# A nanobody against RNA polymerase subunit sigma-24, edit by edit

The target is bacterial RNA polymerase subunit sigma-24, possibly a single domain of it.

Target sequence: MVDRADDIERAADADELLVIRCQLGERAAFDALTARWGGPVARYARRVTGDADRGAELAQDIWLRAIRGIGRLRDGRRLRPWLFGIAHRAFIDMLRQRYAAPPFVELAEEEIAEISAEDESGLRDDLDALDHHLATLPPIEREALSLFYLDALSIAQLAEVLAIPPGTVKSRLFRARQMLRHQFEQGDPP

Starting nanobody, numbered sequentially along the chain: QVQLQESGGGLVQAGGSLRLSCAVSGSGFNILSLDWYRQAPGKQRELVASLLLFFLTRYADSVKGRFTITRDNAKNTVYLQMNSLKPEDTAVYYCHARTLDIGLGGERGDYWGQGTQVTVSS

Modelled complex:
């Protein structure tokens, strides 16, 4: 706990300087920002969409919004929750666009479920299959687990990112864990 | 810098029980999974039990119903309770951690303990 807080604080100091440099218009700072955060954003986008092409599209949208908005970030130490707040909004907008589209999305979900049953090779593949198991959850629960466990956001940060009370974050995580547990227990014969 | 320390191995008669412990120390990471592997002489190391995200458990078929993986939230420690032990369970048991670096990039890591010997006599 204490060691983790120290690492997060040191990262926040580095983020503050990077944000200031971006706000001053330094081109090298934007390169540094994308080098530092490109991986996390791409992994988030891949996880919440469950698809490499959609993930790449989402990641691009996140970056366009981040570059446009970084001048308005008042506290550069808040870069991490700010960036994932943008990511959340872009993801929700993508879902709304897909919800209005023809039912191609339903076919893709069936394909994902079918693939999971046959590609498991045993216990050692559980972590490698985590993205697949996450993809079977409803989008909101999938996102909450990803942000909390894989992007290491605190309950308070997640509440801020998702714009919901911390109690709602806790209940959402509880439900998401139960859904994921159920799938692990049903899918255990690899 | 993740460090894993196993304990609790030893000699036990068939039908007996042992409880292995794996203490995890270090900073700057989240633990994605804590696993127990075993390796009998002349055989490949095999996965015995896995605790993913501290709440998802999986077991090898050969140990289901006999072994239980649990954790102590306060101590960053995982346990393997081994009941109804058989001579075939004789092996060196290894703790394994898969981690996510929470600092500047979210890199994954793999760490192994030194192992603890479990010997089950008939």
């Amino acid at each position: 706990m204490v060691d983790r807080a120290d690492d997060i604080e040191r990262a926040a100091d580095a983020d503050e300087l990077l944000v200031i440099r971006c706000q001053l218009g330094e081109r090298a700072a934007f390169d540094a920002l994308t080098a530092r955060w490109g991986g996390p954003v791409a992994r988030y986008a891949r996880r919440v969409t469950g698809d490499a092409d959609r993930g790449a599209e989402l990641a691009q949208d996140i970056w366009l919004r981040a570059i446009r908005g970084i001048g308005r970030l008042r506290d550069g130490r808040r870069l991490r929750p700010w960036l994932f707040g943008i990511a959340h909004r872009a993801f929700i907008d993508m879902l709304r666009q897909r919800y209005a589209a023809p039912p191609f999305v339903e076919l893709a979900e069936e394909e994902i479920a079918e693939i999971s049953a046959e590609d498991e090779s045993g216990l050692r593949d559980d972590l490698d299959a985590l993205d697949h198991h996450l993809a079977t959850l409803p989008p909101i629960e999938r996102e909450a687990l990803s942000l909390f466990y894989l992007d290491a956001l605190s309950i308070a940060q997640l509440a801020e990112v998702l714009a919901i009370p911390p109690g709602t974050v806790k209940s959402r995580l509880f439900r998401a864990r139960q859904m994921l547990r159920h799938q692990f227990e049903q899918g255990d014969p690899p | 810098q993740v460090q894993l320390q196993e304990s609790g191995g030893g000699l036990v008669q068939a039908g007996g029980s042992l409880r292995l412990s794996c203490a995890v120390s270090g900073s700057g990471f989240n633990i994605l999974s804590l696993d127990w592997y075993r390796q009998a002489p002349g055989k490949q190391r095999e996965l015995v039990a896995s605790l993913l995200l501290f709440f998802l458990t999986r077991y090898a078929d050969s140990v289901k119903g006999r072994f239980t993986i649990t954790r102590d939230n306060a101590k960053n420690t995982v346990y393997l309770q081994m009941n109804s032990l058989k001579p075939e369970d004789t092996a060196v048991y290894y703790c394994h951690a898969r981690t996510l670096d929470i600092g500047l990039g979210g890199e994954r890591g793999d760490y192994w303990g030194q192992g603890t010997q479990v010997t089950v006599s008939s």

Every structure and binding outcome described here comes from a prediction model, not from a laboratory measurement.

## 1. N30D and G106E

For the N30D and G106E variant, the predicted binding affinity declines, and the starting design remains the running best. In that design, N30 in CDR1 hydrogen-bonds to the target's R4, while G106 in CDR3 just grazes the target's R43. Both edits introduce an acid near a basic target residue, which on charge alone ought to help. The model settles on no reliable placement for the variant, so the contacts leave the decline unexplained.

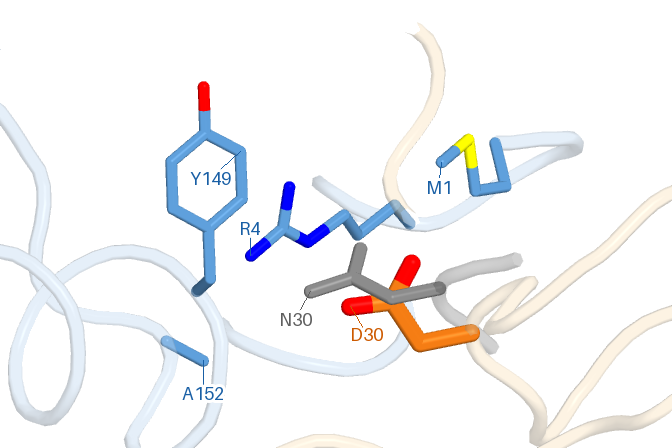
Close-up of N30D, with the old side chain in gray, the new one in orange and target residues M1, R4, Y149 and A152 in blue. Dashes in these pictures mark polar contacts in a single prediction; the text follows the consensus of the predictions, so the two can differ.

## 2. S50E, F55W, G103A and R108V

Where S50E, F55W, G103A and R108V are made together, this binder's predicted affinity slips a long way, and none of the four is kept. In the running best, F55 in CDR2 packs against the target's Y149, R177 and R181, and its backbone hydrogen-bonds to R181. Nearby, S50 lies close to the target's D126. In CDR3, G103 has no steady partner, and R108 sits near the target's R47, a like charge. One plausible contributor is S50E, which brings an acid toward the acidic D126. The four edits cannot be separated, though, and the variant's own contacts are not predicted with confidence.

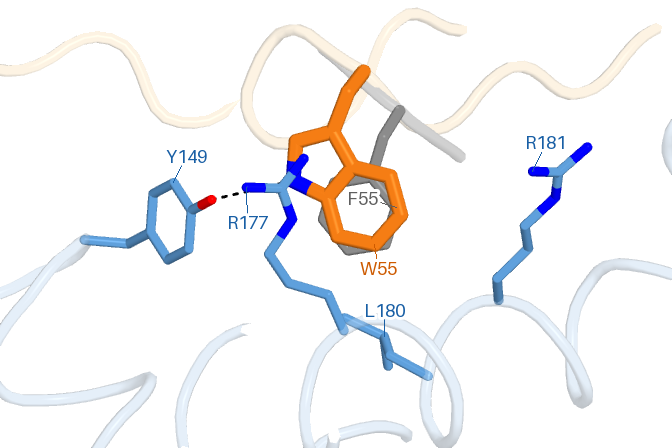
Close-up of F55W, with target residues Y149, R177, L180 and R181.

## 3. L52F

For L52F, the model expects binding to fall, so L52 stays in the running best. This CDR2 leucine packs among the target's L127, L130 and F184, a thoroughly nonpolar setting. Phenylalanine is nonpolar too, so polarity is not the likely problem. Its larger ring may simply fit less well in the space that leucine fills. With only one edit made, the decline belongs to this position, even though the model gives no dependable view of the new contacts.

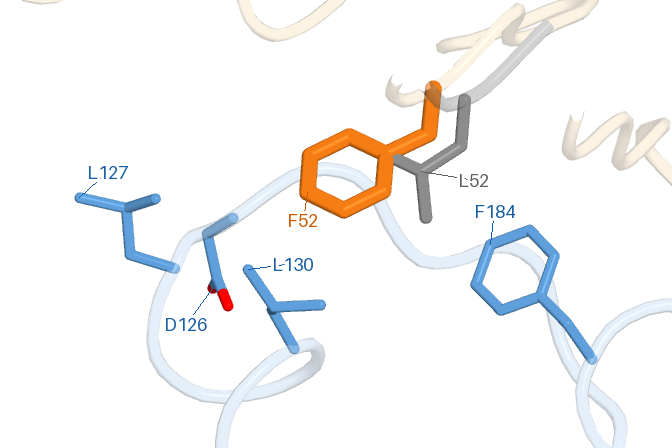
Close-up of L52F, with target residues D126, L127, L130 and F184.

## 4. N30W

The verdict on N30W is strongly reduced predicted binding, and the running best keeps its asparagine. N30 is a small polar CDR1 residue whose hydrogen bond to the target's R4 is its one listed contact. Tryptophan is far bulkier and mostly nonpolar, so it is probably a poor stand-in for a compact polar group here. This is again a single edit, so the large loss can be assigned to it, although where the new side chain goes is uncertain.

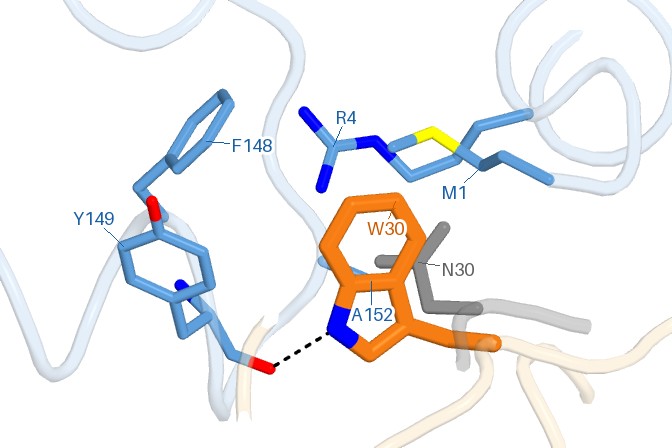
Close-up of N30W, with target residues M1, R4, F148, Y149 and A152.

## 5. N30P and R58G

Variant N30P with R58G on the binder; predicted affinity decreased greatly relative to the running best, which is unchanged. N30 offers its hydrogen bond to the target's R4. R58, in CDR2, does more: it forms a salt bridge with the target's D126 and packs on D126, F184 and D188. Glycine has no side chain with which to keep either the charge pairing or the packing, which may account for much of the loss. Proline also gives up asparagine's polar side chain, so the two edits share the blame in unknown proportion.

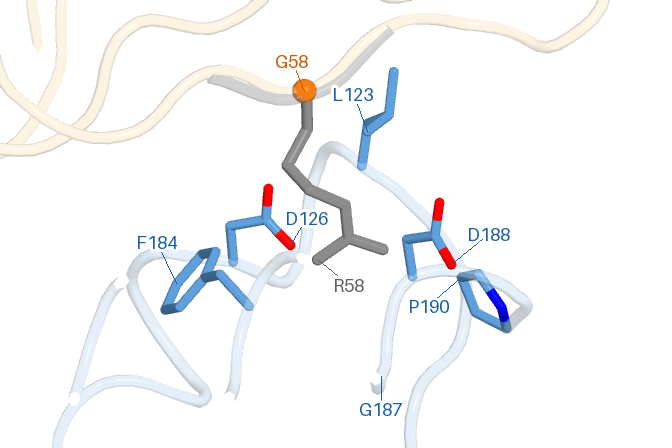
Close-up of R58G, with the variant laid onto the earlier design's pose, and target residues L123, D126, F184, G187, D188 and P190.

## 6. N30H, F54G, I102L and G105A

Given N30H, F54G, I102L and G105A, the model would expect binding that is improved, and all four edits carry forward into a new running best. In CDR1, N30's hydrogen bond to the target's R4 gives way to one from H30 to the backbone of the target's Y149, with added packing on A152. In CDR3, L102 still packs on R4 as I102 did, while A105 trades a backbone hydrogen bond to R43 for light touches on R36, P40 and R43. Position 54 in CDR2 has no steady target contact before or after.

There are costs as well: F55 no longer packs on R181, nor L100 on L150. Histidine's new contacts may help offset them, but the gain belongs to the set of four.

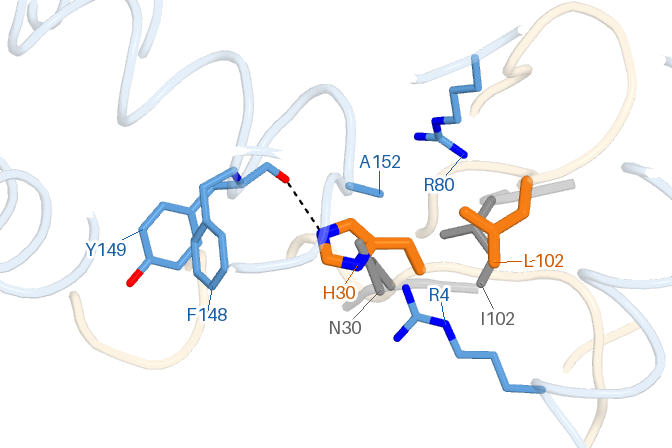
Close-up of I102L and N30H, with target residues R4, R80, F148, Y149 and A152.

## 7. L53F, F55D, L104F and G106S

For the L53F, F55D, L104F and G106S variant, the predicted binding affinity declines severely, and the running best stands. Its L53 packs on the target's L130 and Y149, and its F55 on Y149 and R177, both from CDR2. In CDR3, L104 lies lightly against R36, and G106 makes a backbone hydrogen bond to R43. Aspartate at 55 could attract the nearby arginine, but it is small and charged and cannot replace the ring's packing on Y149. That is a likely factor rather than a proven one, since four positions change and the new contacts are unclear.

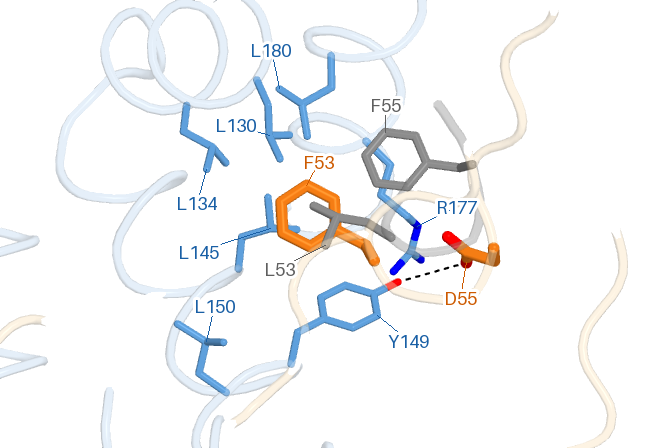
Close-up of L53F and F55D, with target residues L130, L134, L145, Y149, L150, R177 and L180.

## 8. L32V, F55Y, R58K and R98D

Where L32V, F55Y, R58K and R98D are made, this binder's predicted affinity slips sharply, and the running best is retained. There, L32 in CDR1 packs on the target's L127 and L150, F55 on Y149 and R177, and R58 on F184. R98, in CDR3, packs on L127 and hydrogen-bonds to the backbone of R124.

Three of the edits are conservative: valine stays nonpolar, tyrosine stays aromatic and lysine stays positive. R98D is the drastic one, swapping a long basic side chain for a short acidic one, and may weigh most. The combination does not prove it, and no trustworthy contacts are available for the variant.

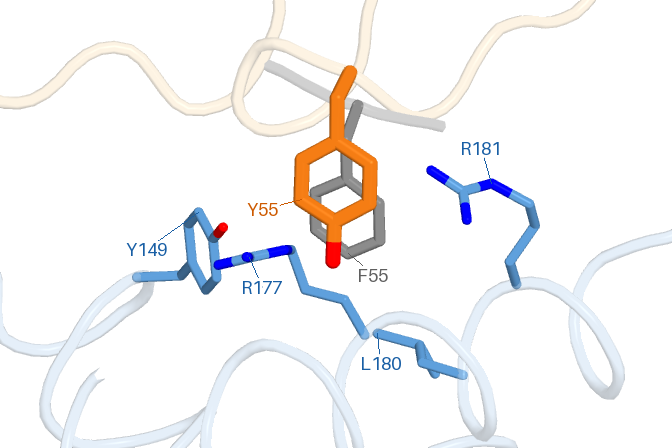
Close-up of F55Y, with the variant laid onto the earlier design's pose, and target residues Y149, R177, L180 and R181.

## 9. H30Q, R58L, R98Q and A105I

For H30Q, R58L, R98Q and A105I, the model expects binding to fall, and the running best carries on unedited. H30 hydrogen-bonds to the backbone of the target's Y149 and packs on A152; R98 hydrogen-bonds to the backbone of R124 and packs on L127. R58 rests on F184, and A105 only skims R36, P40 and R43. Glutamine can still hydrogen-bond, but R58L and R98Q together remove two positive charges from a binder surface that faces the acidic D126. That may contribute, though the four edits are not resolved from one another.

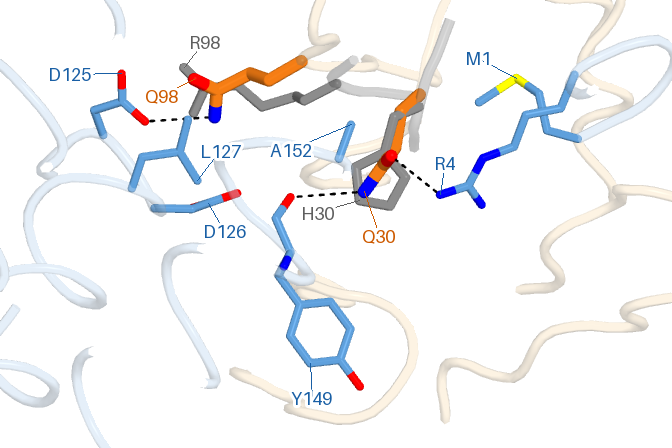
Close-up of H30Q and R98Q, with target residues M1, R4, D125, D126, L127, Y149 and A152.

## 10. L56I and G103D

The verdict on L56I with G103D is improved predicted binding, and the pair becomes part of the running best. In CDR2, I56 keeps leucine's packing on the target's L180 and F184 but gives up its contact with R181. In CDR3, G103 has no steady contact, whereas D103 comes lightly against A11 and R36. An acid near the basic R36 is a favorable charge match and may be part of the gain. The edits arrive together, so neither can claim it alone.

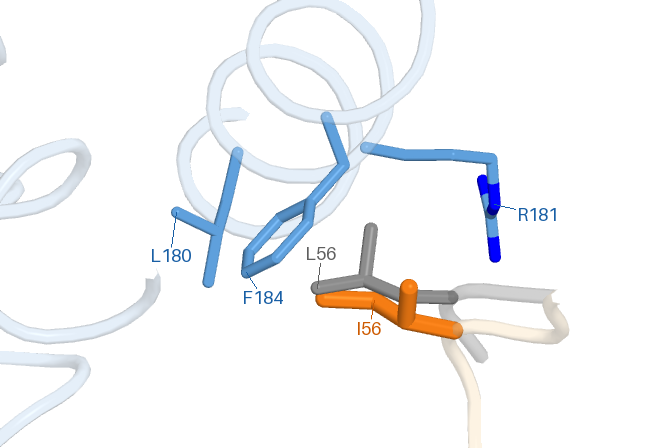
Close-up of L56I, with target residues L180, R181 and F184.

## 11. F55R and L104N

Variant F55R with L104N on the binder; predicted affinity decreased greatly relative to the running best, which keeps both original residues. F55 packs on the target's Y149 and R177, and its backbone hydrogen-bonds to R181. L104 makes only slight contact with R36. Arginine at 55 puts a positive charge beside two target arginines, so repulsion is a reasonable suspect. L104N changes at the same time, and the variant's contacts are not reliably modelled.

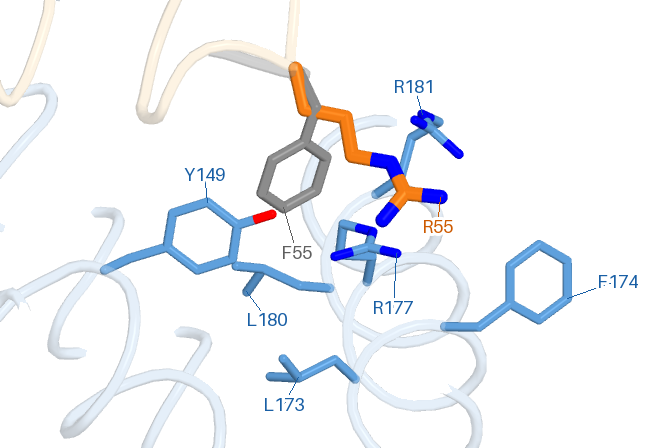
Close-up of F55R, with the variant laid onto the earlier design's pose, and target residues Y149, L173, F174, R177, L180 and R181.

## 12. F55Q and R98D

Given F55Q and R98D, the model would expect binding that is much diminished, and the running best is again left alone. F55 still has its packing on the target's Y149 and R177 and its backbone hydrogen bond to R181, while R98 packs on L127 and hydrogen-bonds to the backbone of R124. Glutamine is uncharged, so it avoids a clash of charges, but it is polar and has no aromatic ring to lay against Y149. R98D also discards the arginine. Either loss could matter, and this variant cannot tell them apart.

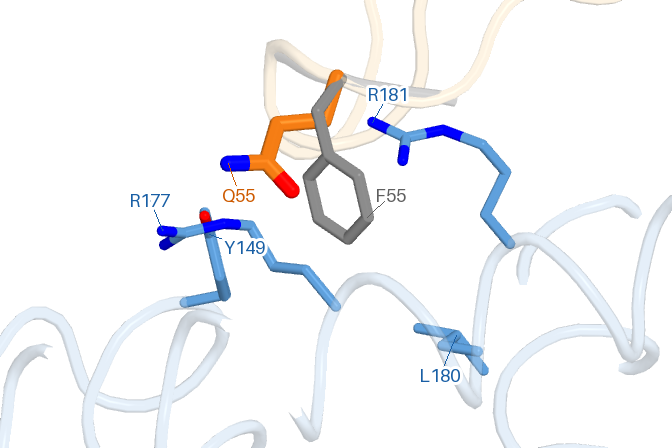
Close-up of F55Q, with the variant laid onto the earlier design's pose, and target residues Y149, R177, L180 and R181.

## 13. H30N and A105G

For the H30N and A105G variant, the predicted binding affinity holds steady, and the running best keeps H30 and A105. N30 retains the hydrogen bond to the backbone of the target's Y149 but loses the packing on A152. G105 keeps a light touch on R43 and drops those on R36 and P40. The surviving hydrogen bond may be why so little changes.

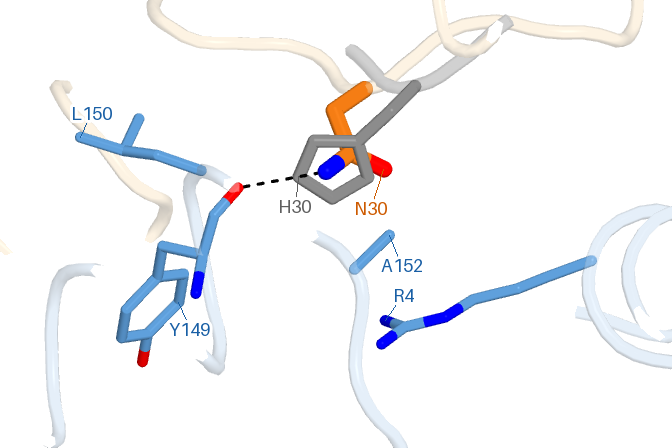
Close-up of H30N, with target residues R4, Y149, L150 and A152.

## 14. L34F

Where L34F is made, this binder's predicted affinity is preserved, and L34 remains in the running best. Position 34 belongs to CDR1 but has no steady contact with the target, whether as leucine or phenylalanine. The one listed gain is elsewhere, where R58 now also packs on the target's D126. A swap between two nonpolar residues away from direct contact plausibly has little to alter.

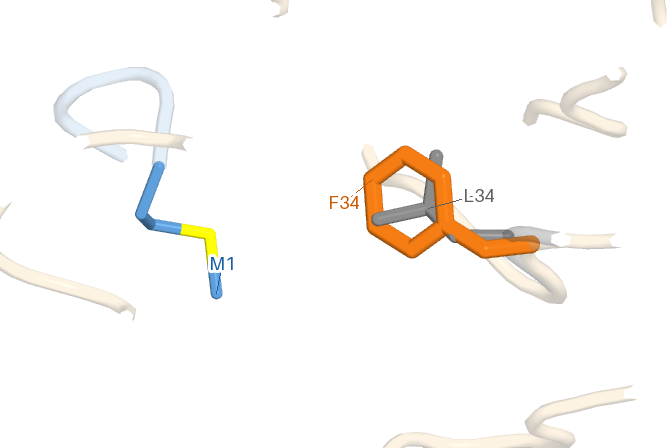
Close-up of L34F, with target residue M1.

## 15. L102I

For L102I, the model expects binding to hold, and the running best keeps L102. In CDR3, leucine packs on the target's D7, and isoleucine does the same. The two side chains are isomers, equal in size and similarly nonpolar, which fits the even result.

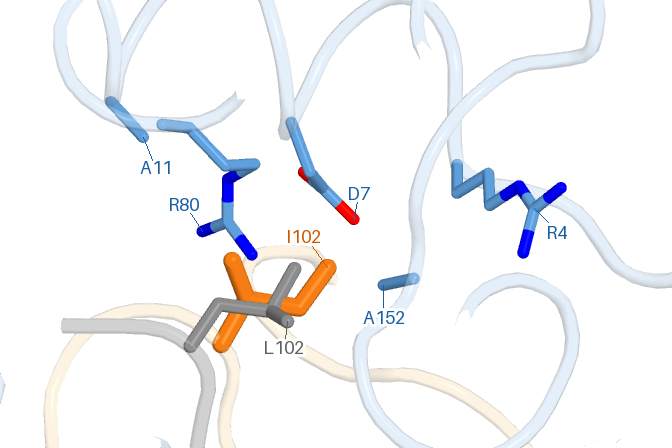
Close-up of L102I, with target residues R4, D7, A11, R80 and A152.

## 16. G106L

The verdict on G106L is greatly improved predicted binding, and the edit enters the running best. G106, in CDR3, contributes only a backbone hydrogen bond to the target's R43. L106 keeps that bond and adds packing on W37, P40, R80 and D151. Elsewhere, L32 regains packing on L150, L102 reaches I8, and D103 makes a backbone hydrogen bond to R36. Glycine has no side chain to bury, so the new nonpolar surface against W37 and P40 is a likely source of the gain. As a single edit, G106L accounts for the whole improvement.

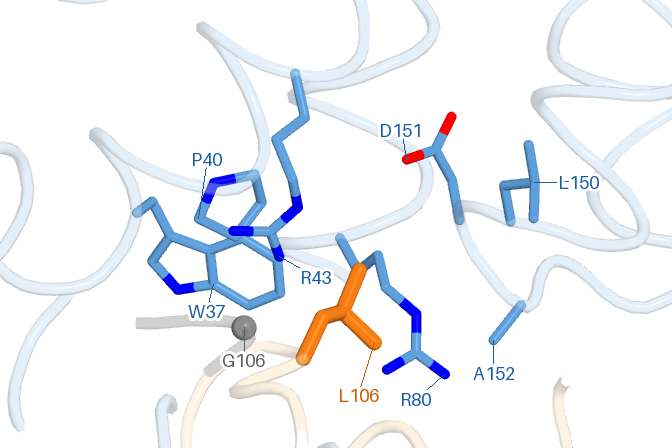
Close-up of G106L, with target residues W37, P40, R43, R80, L150, D151 and A152.

## The overall best design

The G106L variant is the best of the run, and its binding is predicted to be far stronger than the starting design's. It carries N30H, F54G, L56I, I102L, G103D, G105A and G106L.

Final nanobody sequence: QVQLQESGGGLVQAGGSLRLSCAVSGSGFHILSLDWYRQAPGKQRELVASLLLGFITRYADSVKGRFTITRDNAKNTVYLQMNSLKPEDTAVYYCHARTLDLDLALERGDYWGQGTQVTVSS

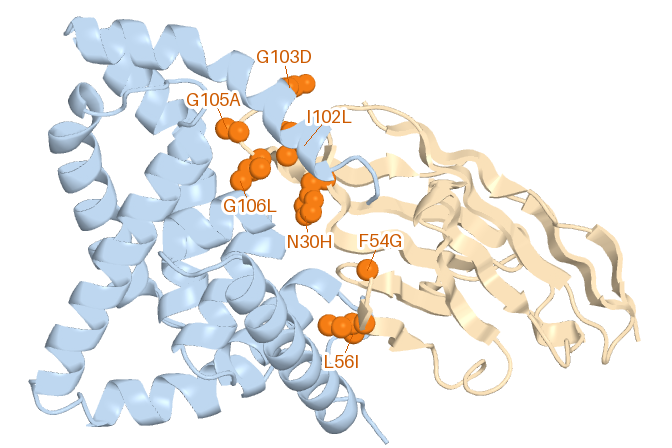
The whole final complex, with the target in pale blue, the binder in pale orange and the side chains that differ from the start as orange spheres.

## What this target wants from a binder

The predictions favor a nonpolar core edged by well-placed charges. The clearest lesson is at position 106, where leucine fills a site beside the target's W37 and P40 that glycine leaves empty. Glutamate and serine there appear only in losing combinations. Position 52 favors leucine over phenylalanine, also on the evidence of a single edit.

At position 55, phenylalanine packs on the target's Y149 and R177. Tryptophan, tyrosine, aspartate, arginine and glutamine all appear in much weaker variants, but always with other edits, so the preference for phenylalanine is strong rather than proven. Leucines at 32, 53 and 100 complete the nonpolar contacts.

Arginine looks best at 58, where it pairs with the target's D126, and at 98, where it pairs with D125 in the final model. Their replacements lose only in company, so this too is provisional. Position 30 suits a modest polar side chain: histidine and asparagine come out about even, while tryptophan alone is costly. Aspartate at 103 suits the neighborhood of R36, though it arrived together with L56I. Positions 34 and 102 tolerate swaps between similar nonpolar residues.

What to avoid follows from the same picture: bulk at 52 or 30, an empty site at 106, and, more tentatively, added positive charge near R177 and R181 or added negative charge near D126.